Engineer: A phenylalanine on a loop stands out in this mostly helical site on our target, an integral membrane protein from leotiomyceta.

The target sequence: MSNSKAPVKITTCPLPAGGRLLWGPIISGVVMYASARPGLIAPGSWLYETALSGHPTAINAAWWVQNGLFYFLYGAHAIEAVAFAAGPLRKHGVPLFSLAWFKWVFGCFVGGVFATRHFGNVVKAKERGSH

The starting minibinder, 63 residues long: DEEKEEEEKMAEILLEILEIIEKMLENEIKNLPPSESPLKGRYKFMVGMVKGMKAAIIYLVEN

Backbone model:
Amino acid sequence: MSNSKAPVKITTCPLPAGGRLLWGPIISGVVMYASARPGLIAPGSWLYETALSGHPTAINAAWWVQNGLFYFLYGAHAIEAVAFAAGPLRKHGVPLFSLAWFKWVFGCFVGGVFATRHFGNVVKAKERGSH
Amino acid sequence: DEEKEEEEKMAEILLEILEIIEKMLENEIKNLPPSESPLKGRYKFMVGMVKGMKAAIIYLVEN
Repeated sequence: MSNSKAPVKITTCPLPAGGRLLWGPIISGVVMYASARPGLIAPGSWLYETALSGHPTAINAAWWVQNGLFYFLYGAHAIEAVAFAAGPLRKHGVPLFSLAWFKWVFGCFVGGVFATRHFGNVVKAKERGSH
Repeated sequence: DEEKEEEEKMAEILLEILEIIEKMLENEIKNLPPSESPLKGRYKFMVGMVKGMKAAIIYLVEN
């Protein structure tokens, strides 16, 4: 007779030990914030006045980079956060709307795959501990 | 049960908050001049994300 194992339950959102799983979401959040602000590359801004002014090609490139980063990061991370909440968080019993749930979802929105990879590591650690 | 009731109550609160945020963003879009076209585009995308968040909350509570 074979036994199936229920998925381990996750009720906390611990910080990553460090490395790219810790710093990736921080950097991603900074980039997302900067990409949402057209004023950072507009006339009068530090970047415009020091690097872009007088260089039409550079001005145009900066706009496309900022625009691309905004729509890509916000769009991809939003989709990933929804998929993360509907799949892994549900599978592993993270209580809906708990503090941990909000931390994981927000972390995924800001950090994308860095957060989902961290969740996978937390699950694996819990699985080893339950044996 | 009590757990399901708490989830539905929290979802109701979150949906109300998101509706307010959506309306604030829509109002900001209407008040931006044409010279702020890049910012208007970003706000329109944020409205779409808020609509998606509302749908996701409903889905998660019901399923």

How do they meet?

Analyst: Every structure and effect on binding here comes from computation, not experiment. That phenylalanine, target Phe97, touches Met10, Ala11 and Leu14 on the binder's first helix and Val61 on its second. The second helix runs along the site from target Pro38 to target Arg90. The binder has its own Pro38 too.

Engineer: Does Glu7→Asn, in the first helix, make the binder stick better?

Analyst: No, predicted binding stays roughly where it was. The shorter, neutral side chain still meets target Leu96 and adds Phe97, while binder Leu60 picks up target Trp101. These additions bring no clear benefit, so we keep the start.

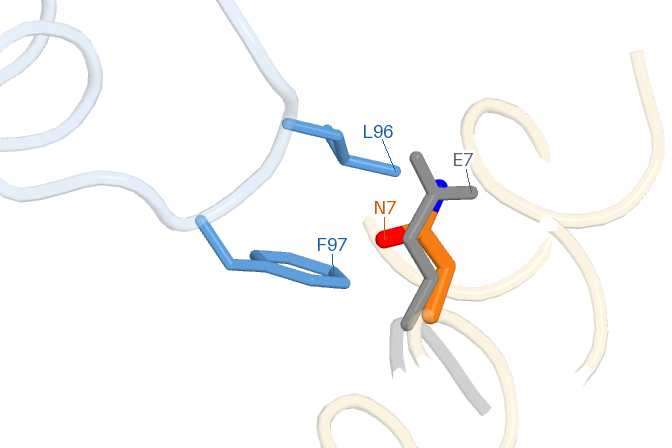
Glu7→Asn beside target Leu96 and Phe97, with the old side chain gray, the new one orange and target residues blue. Each close-up shows one of several predicted models, with close polar atoms joined by dashes; only those that persist from model to model count as bonds in the text.

Engineer: Does Arg42→Met + Met46→Phe + Val61→Leu tend to improve or spoil binding?

Analyst: It is predicted to spoil it badly, leaving no reliable placement. Originally, binder Arg42 hydrogen-bonds to the target's Ser35 backbone and Gln66, while binder Met46 and Val61 touch target Phe70 and Phe97 respectively. Methionine cannot replace those bonds, but any of these second-helix edits could be responsible.

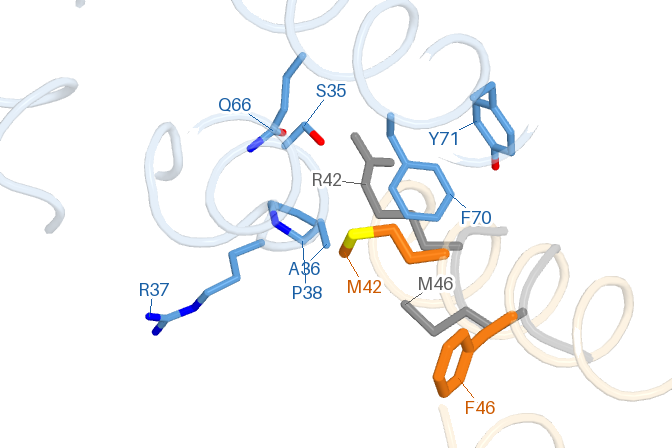
Arg42→Met + Met46→Phe, laid onto the earlier pose near target Ser35, Gln66 and Phe70.

Engineer: What consequence does Met10→Val + Phe45→Met + Leu60→Gly have?

Analyst: Modelled binding becomes far weaker, and the pose is uncertain. Binder Met10 had touched target Phe97, binder Phe45 lay against target Phe70, Tyr71, Tyr74 and Gly75, and binder Leu60 covered target Ala85, Ala86 and Leu96. Shrinking all three probably strips away hydrophobic packing, though their effects can't be separated.

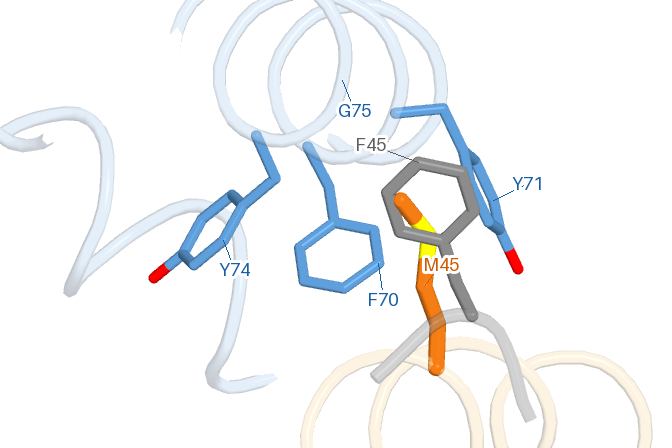
Phe45→Met among target Phe70, Tyr71, Tyr74 and Gly75.

Engineer: Does Met49→Phe, midway along the second helix, help it stick?

Analyst: No, it makes predicted binding much worse. The ring keeps target Phe109 but trades Tyr74 for Ala78. Binder Leu39 and Met46 lose their packing, and binder Arg42 loses its bond to target Gln66. A rigid ring may displace the helix where flexible methionine fits.

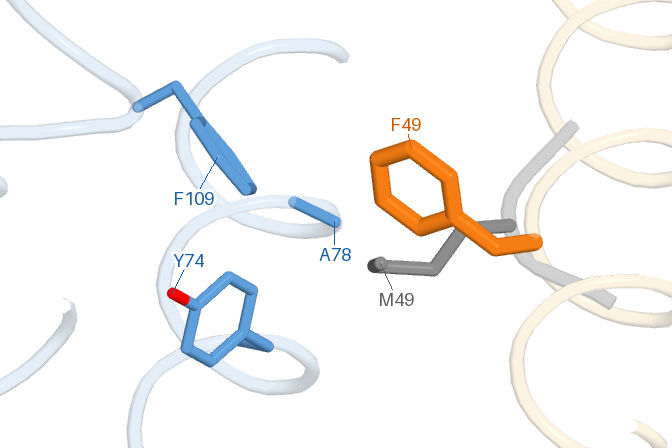
Met49→Phe with target Tyr74, Ala78 and Phe109.

Engineer: Would Leu60→Tyr, near that helix's end, improve or spoil things?

Analyst: It is expected to spoil binding severely. Leucine nestles against target Ala85, Ala86 and Leu96, whereas tyrosine yields no trustworthy pose. Its longer, hydroxyl-tipped ring may not fit that nonpolar patch.

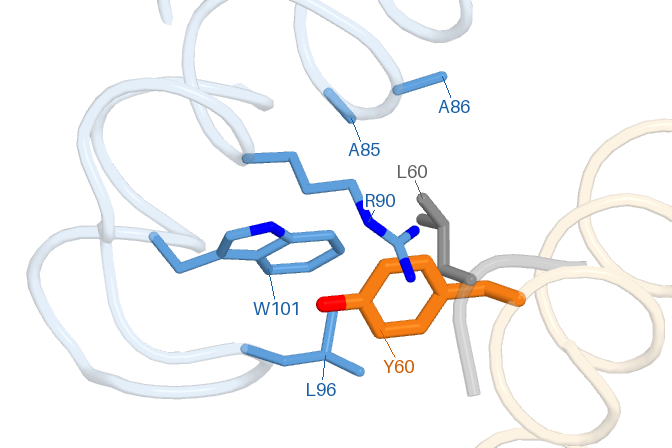
Leu60→Tyr, superimposed on the earlier pose near target Ala85, Ala86 and Leu96.

Engineer: What does Leu39→Pro do, near the start of that helix?

Analyst: Computed binding becomes weaker. Leucine rests against target Pro38, which the new proline only grazes, probably for lack of reach.

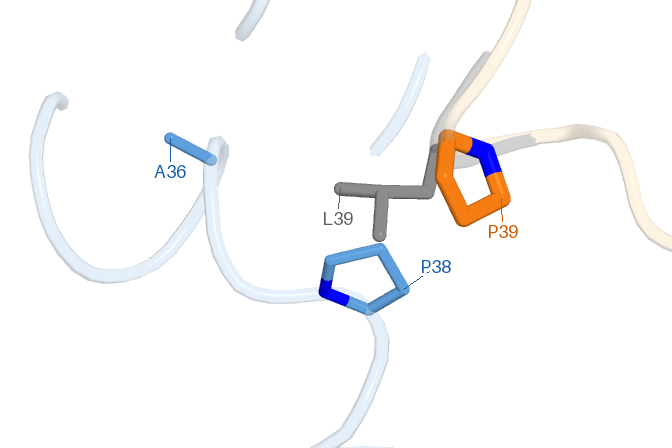
Leu39→Pro beside target Ala36 and Pro38.

Engineer: Does Leu18→Phe + Met24→Glu + Val61→Pro give a better grip?

Analyst: No, the prediction is far worse, with no dependable pose. Binder Leu18 and Met24, in the first helix, had no lasting target contact, while binder Val61 touched target Phe97. Proline lacks the backbone hydrogen a helix needs and may distort that end, but this design doesn't isolate it.

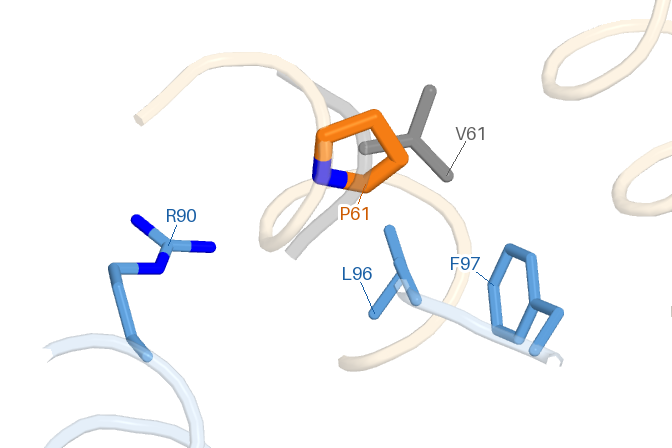
Val61→Pro near target Arg90, Leu96 and Phe97.

Engineer: Does Tyr59→Trp, late in the second helix, tend to help or harm?

Analyst: It tends to improve predicted binding. Tyrosine only brushes target Ala86 and Arg90, while tryptophan settles onto Ala86, plausibly because its broader ring spans the gap to that small side chain. Although binder Arg42 loses its bond to target Gln66, this becomes the best design so far, and we build on it.

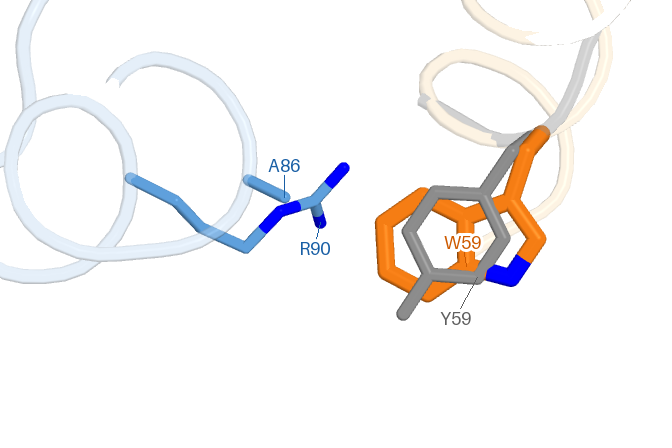
Tyr59→Trp with target Ala86 and Arg90.

Engineer: What follows from Pro38→Asn, where the binder's second helix begins?

Analyst: Modelled binding becomes weaker. The side chain leaves target Pro38 for Trp63, and binder Arg42 gains a backbone hydrogen bond with target Tyr71. Proline's rigidity and ring-to-ring packing may be worth more than either gain.

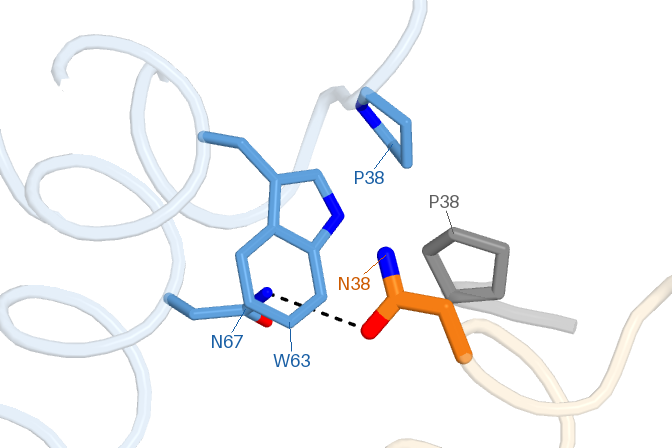
Binder Pro38→Asn near target Pro38, Trp63 and Asn67.

Engineer: Does Met49→Tyr make it stick better?

Analyst: No, predicted binding is much worse. Methionine fits against target Tyr74 and Phe109, but with tyrosine the binder cannot be placed reliably. Together with the phenylalanine result, this suggests too little room for an aromatic ring.

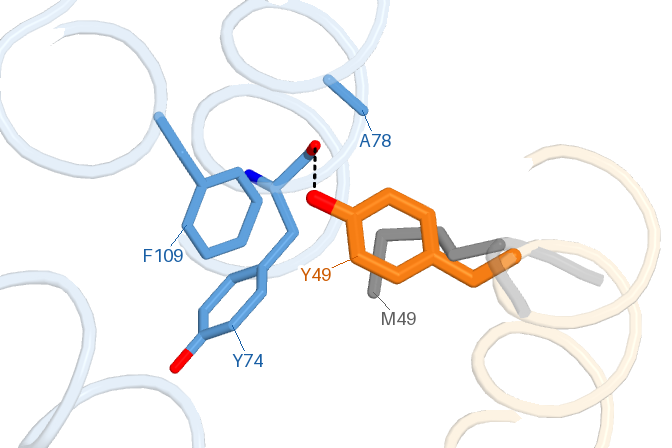
Met49→Tyr with target Tyr74, Ala78 and Phe109.

Engineer: Does Leu39→Trp improve or spoil binding?

Analyst: It spoils it greatly in the prediction. Tryptophan keeps target Pro38 and adds Ile41 and Trp63, and binder Arg42 gains hydrogen bonds. However, binder Pro38 and Arg42 both come off target Pro38, and binder Met49 leaves target Phe109. The bulk seems to win local contacts at its neighbours' expense.

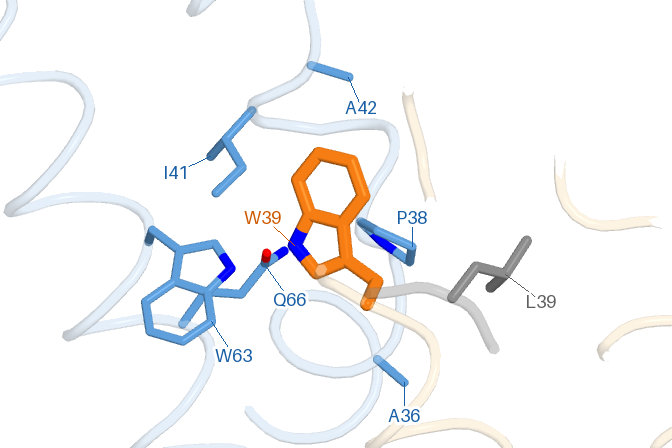
Leu39→Trp among target Pro38, Ile41 and Trp63.

Engineer: What is the effect of Glu7→Asn + Met53→Phe + Val61→Ala?

Analyst: Computed binding is essentially unchanged. Binder Met53, in the second helix, had no consistent partner, whereas phenylalanine reaches target Ala78, Val82 and Phe109. Binder Asn7 again adds target Phe97, but binder Ala61 scarcely reaches that ring, and binder Arg42 switches a hydrogen bond from target Asn67 to Gln66. Gains and losses may cancel. We carry forward only Tyr59→Trp.

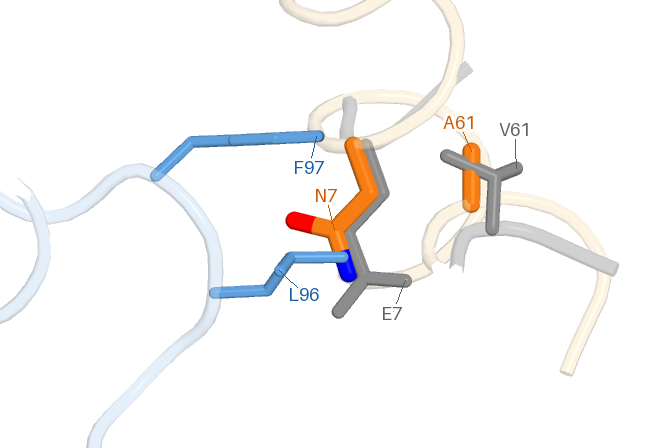
Glu7→Asn + Val61→Ala beside target Leu96 and Phe97.

Engineer: Does Lys23→Ala + Met49→Ile + Met53→Phe make it hold better?

Analyst: Yes, it improves predicted binding. Binder Ile49 keeps target Tyr74 and trades Phe109 for Ala78, while binder Phe53 covers target Ala78, Val82 and Phe109. Binder Met46 adds target Tyr74, and binder Leu60 adds target Arg90. Binder position 23 makes no regular contact either way. A compact residue one turn from a large ring may suit this hydrophobic surface, though no edit earns sole credit. All three join the best design so far.

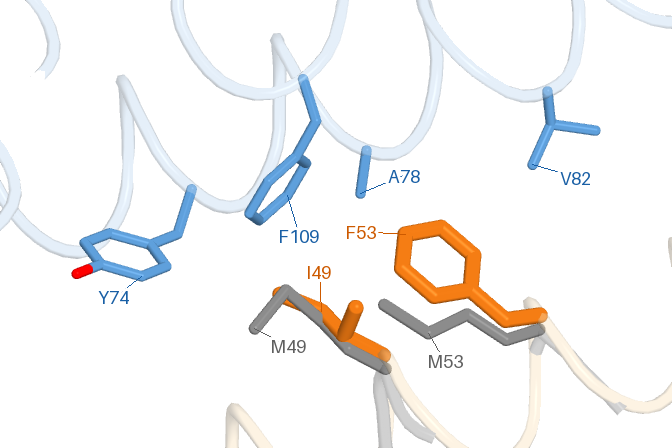
Met49→Ile + Met53→Phe with target Tyr74, Ala78, Val82 and Phe109.

Engineer: Does Lys40→Arg tend to help or hurt?

Analyst: It seems to do neither in the model. This second-helix position stays positively charged and has no stable target contact with either residue, so lysine stays.

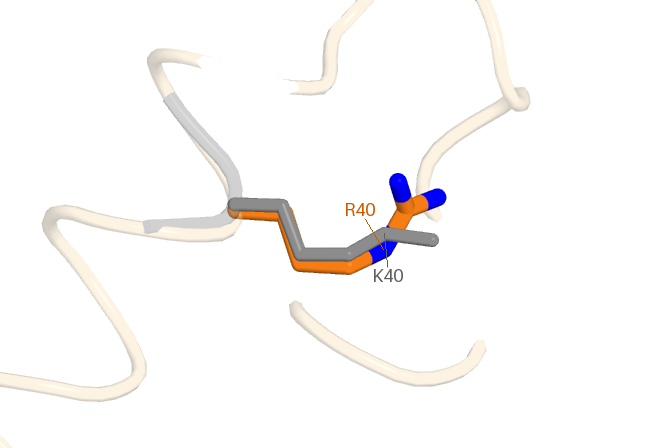
Lys40→Arg, with no target residue close enough to draw.

Engineer: What does binder Pro38→Asn do in this newer design?

Analyst: Predicted binding becomes weaker again. Asparagine once more swaps target Pro38 for Trp63. Binder Arg42 bonds to target Gln66 but loses its packing against target Ala36 and Pro38, and binder Met46 leaves target Tyr74. The proline may help seat this whole end.

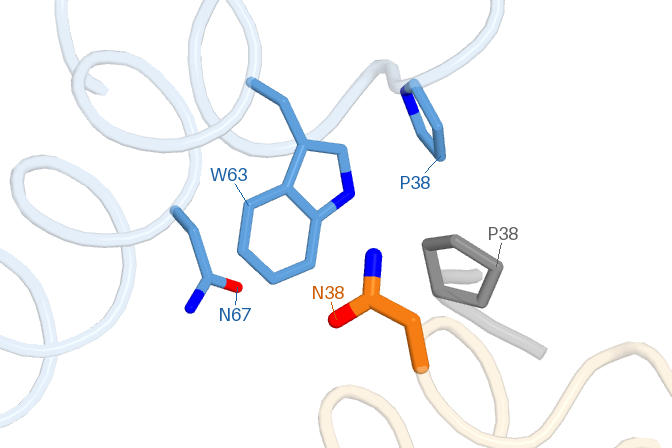
Binder Pro38→Asn alongside target Pro38, Trp63 and Asn67.

Engineer: Does Leu18→Phe + Glu19→Ser + Glu26→Leu make it stick better?

Analyst: No, computed binding stays about level. These first-helix positions don't consistently touch the target before or after, which probably explains it. The edits are left behind.

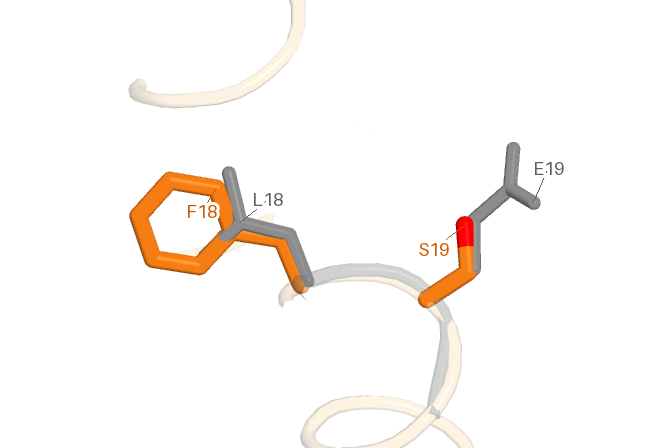
Leu18→Phe + Glu19→Ser, with no target residue near enough to show.

Engineer: Would Leu14→Asp + Arg42→Lys + Val61→Asn improve or spoil binding?

Analyst: It is predicted to spoil it. Binder Asp14 and Asn61 still touch target Phe97, but they bring polar groups to an oily ring, and contact with target Phe102 disappears. Binder Lys42 keeps the bond to target Ser35 while losing target Asn67 and Pro38. Packing shifts elsewhere too, so no single edit takes the blame.

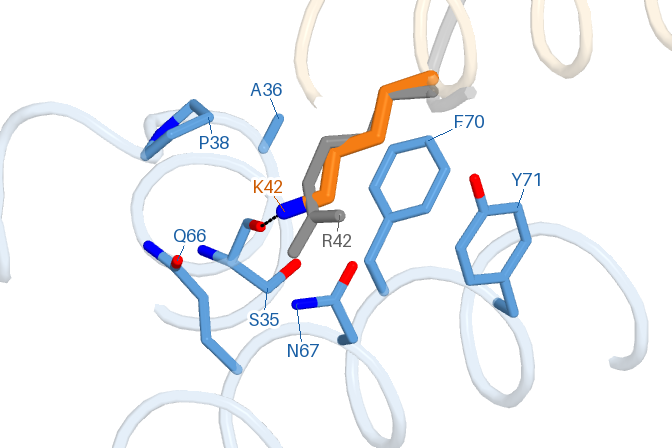
Arg42→Lys near target Ser35, Pro38, Asn67 and Phe70.

Engineer: What consequence does Leu14→Phe have alone?

Analyst: Modelled binding becomes far weaker. Leucine bridges target Phe97 and Phe102, while phenylalanine keeps only the former, although binder Arg42 gains a bond to target Gln66. A flat ring may fit poorly here, but the contacts don't fully explain so large a drop.

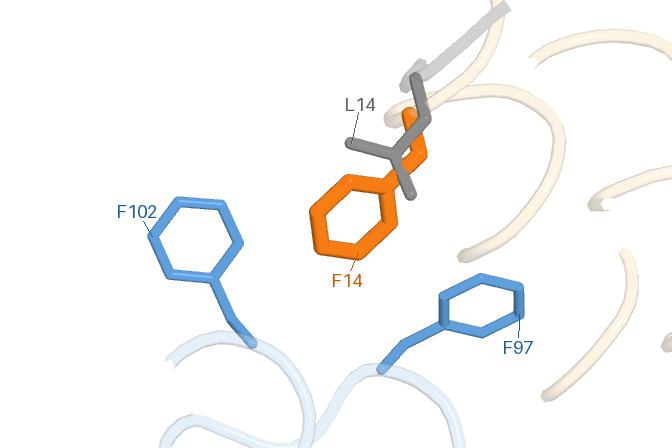
Leu14→Phe beside target Phe97 and Phe102.

Engineer: Does Ile49→Leu give a better hold?

Analyst: No, it makes predicted binding worse. Both isomers touch target Tyr74 and Ala78, and binder Arg42 gains a bond to target Gln66, so the contacts don't explain the loss. Isoleucine's branching near the backbone may simply fit better.

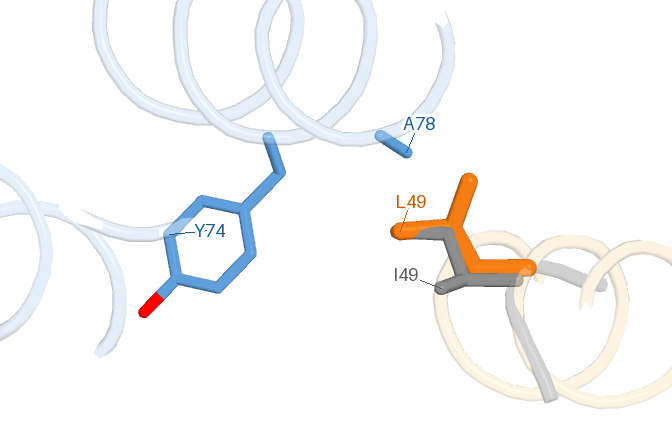
Ile49→Leu with target Tyr74 and Ala78.

Engineer: Which design is best overall?

Analyst: The one carrying Lys23→Ala + Met49→Ile + Met53→Phe + Tyr59→Trp. It is predicted to bind far better than the start, with a confidently modelled interface.

Its sequence: DEEKEEEEKMAEILLEILEIIEAMLENEIKNLPPSESPLKGRYKFMVGIVKGFKAAIIWLVEN

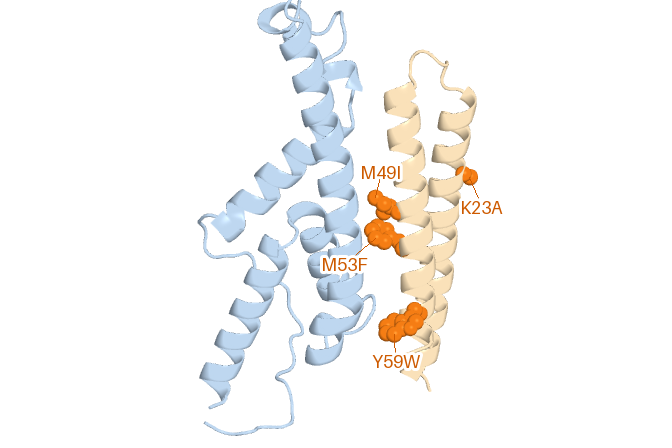
The final complex, with the target pale blue, the binder pale orange and side chains that differ from the start as orange spheres.

Engineer: So what does this target want from a binder?

Analyst: The predictions favor a closely fitted hydrophobic stripe along the second helix. At one end, binder Pro38 and Leu39 meet target Pro38, and binder Arg42 adds a long polar side chain that bonds to the target's Ser35 backbone and Asn67. In the middle, binder Phe45 and Met46 cover target Phe70 and Tyr74, followed by compact Ile49 and aromatic Phe53 on the binder, favored in combination. At the other end, the binder's broad Trp59 and aliphatic Leu60 meet target Ala86 and Arg90, while its nonpolar Met10, Leu14 and Val61 surround target Phe97.

The predictions argue against aromatic rings at binder positions 14, 39, 49 and 60, asparagine at 38, proline at 39 and leucine in place of Ile49. The case for keeping binder Met10, Arg42, Phe45, Met46 and Val61 is less direct, since they change only alongside other edits. Throughout, a new contact seems worthwhile only when the neighbouring side chains keep their fit.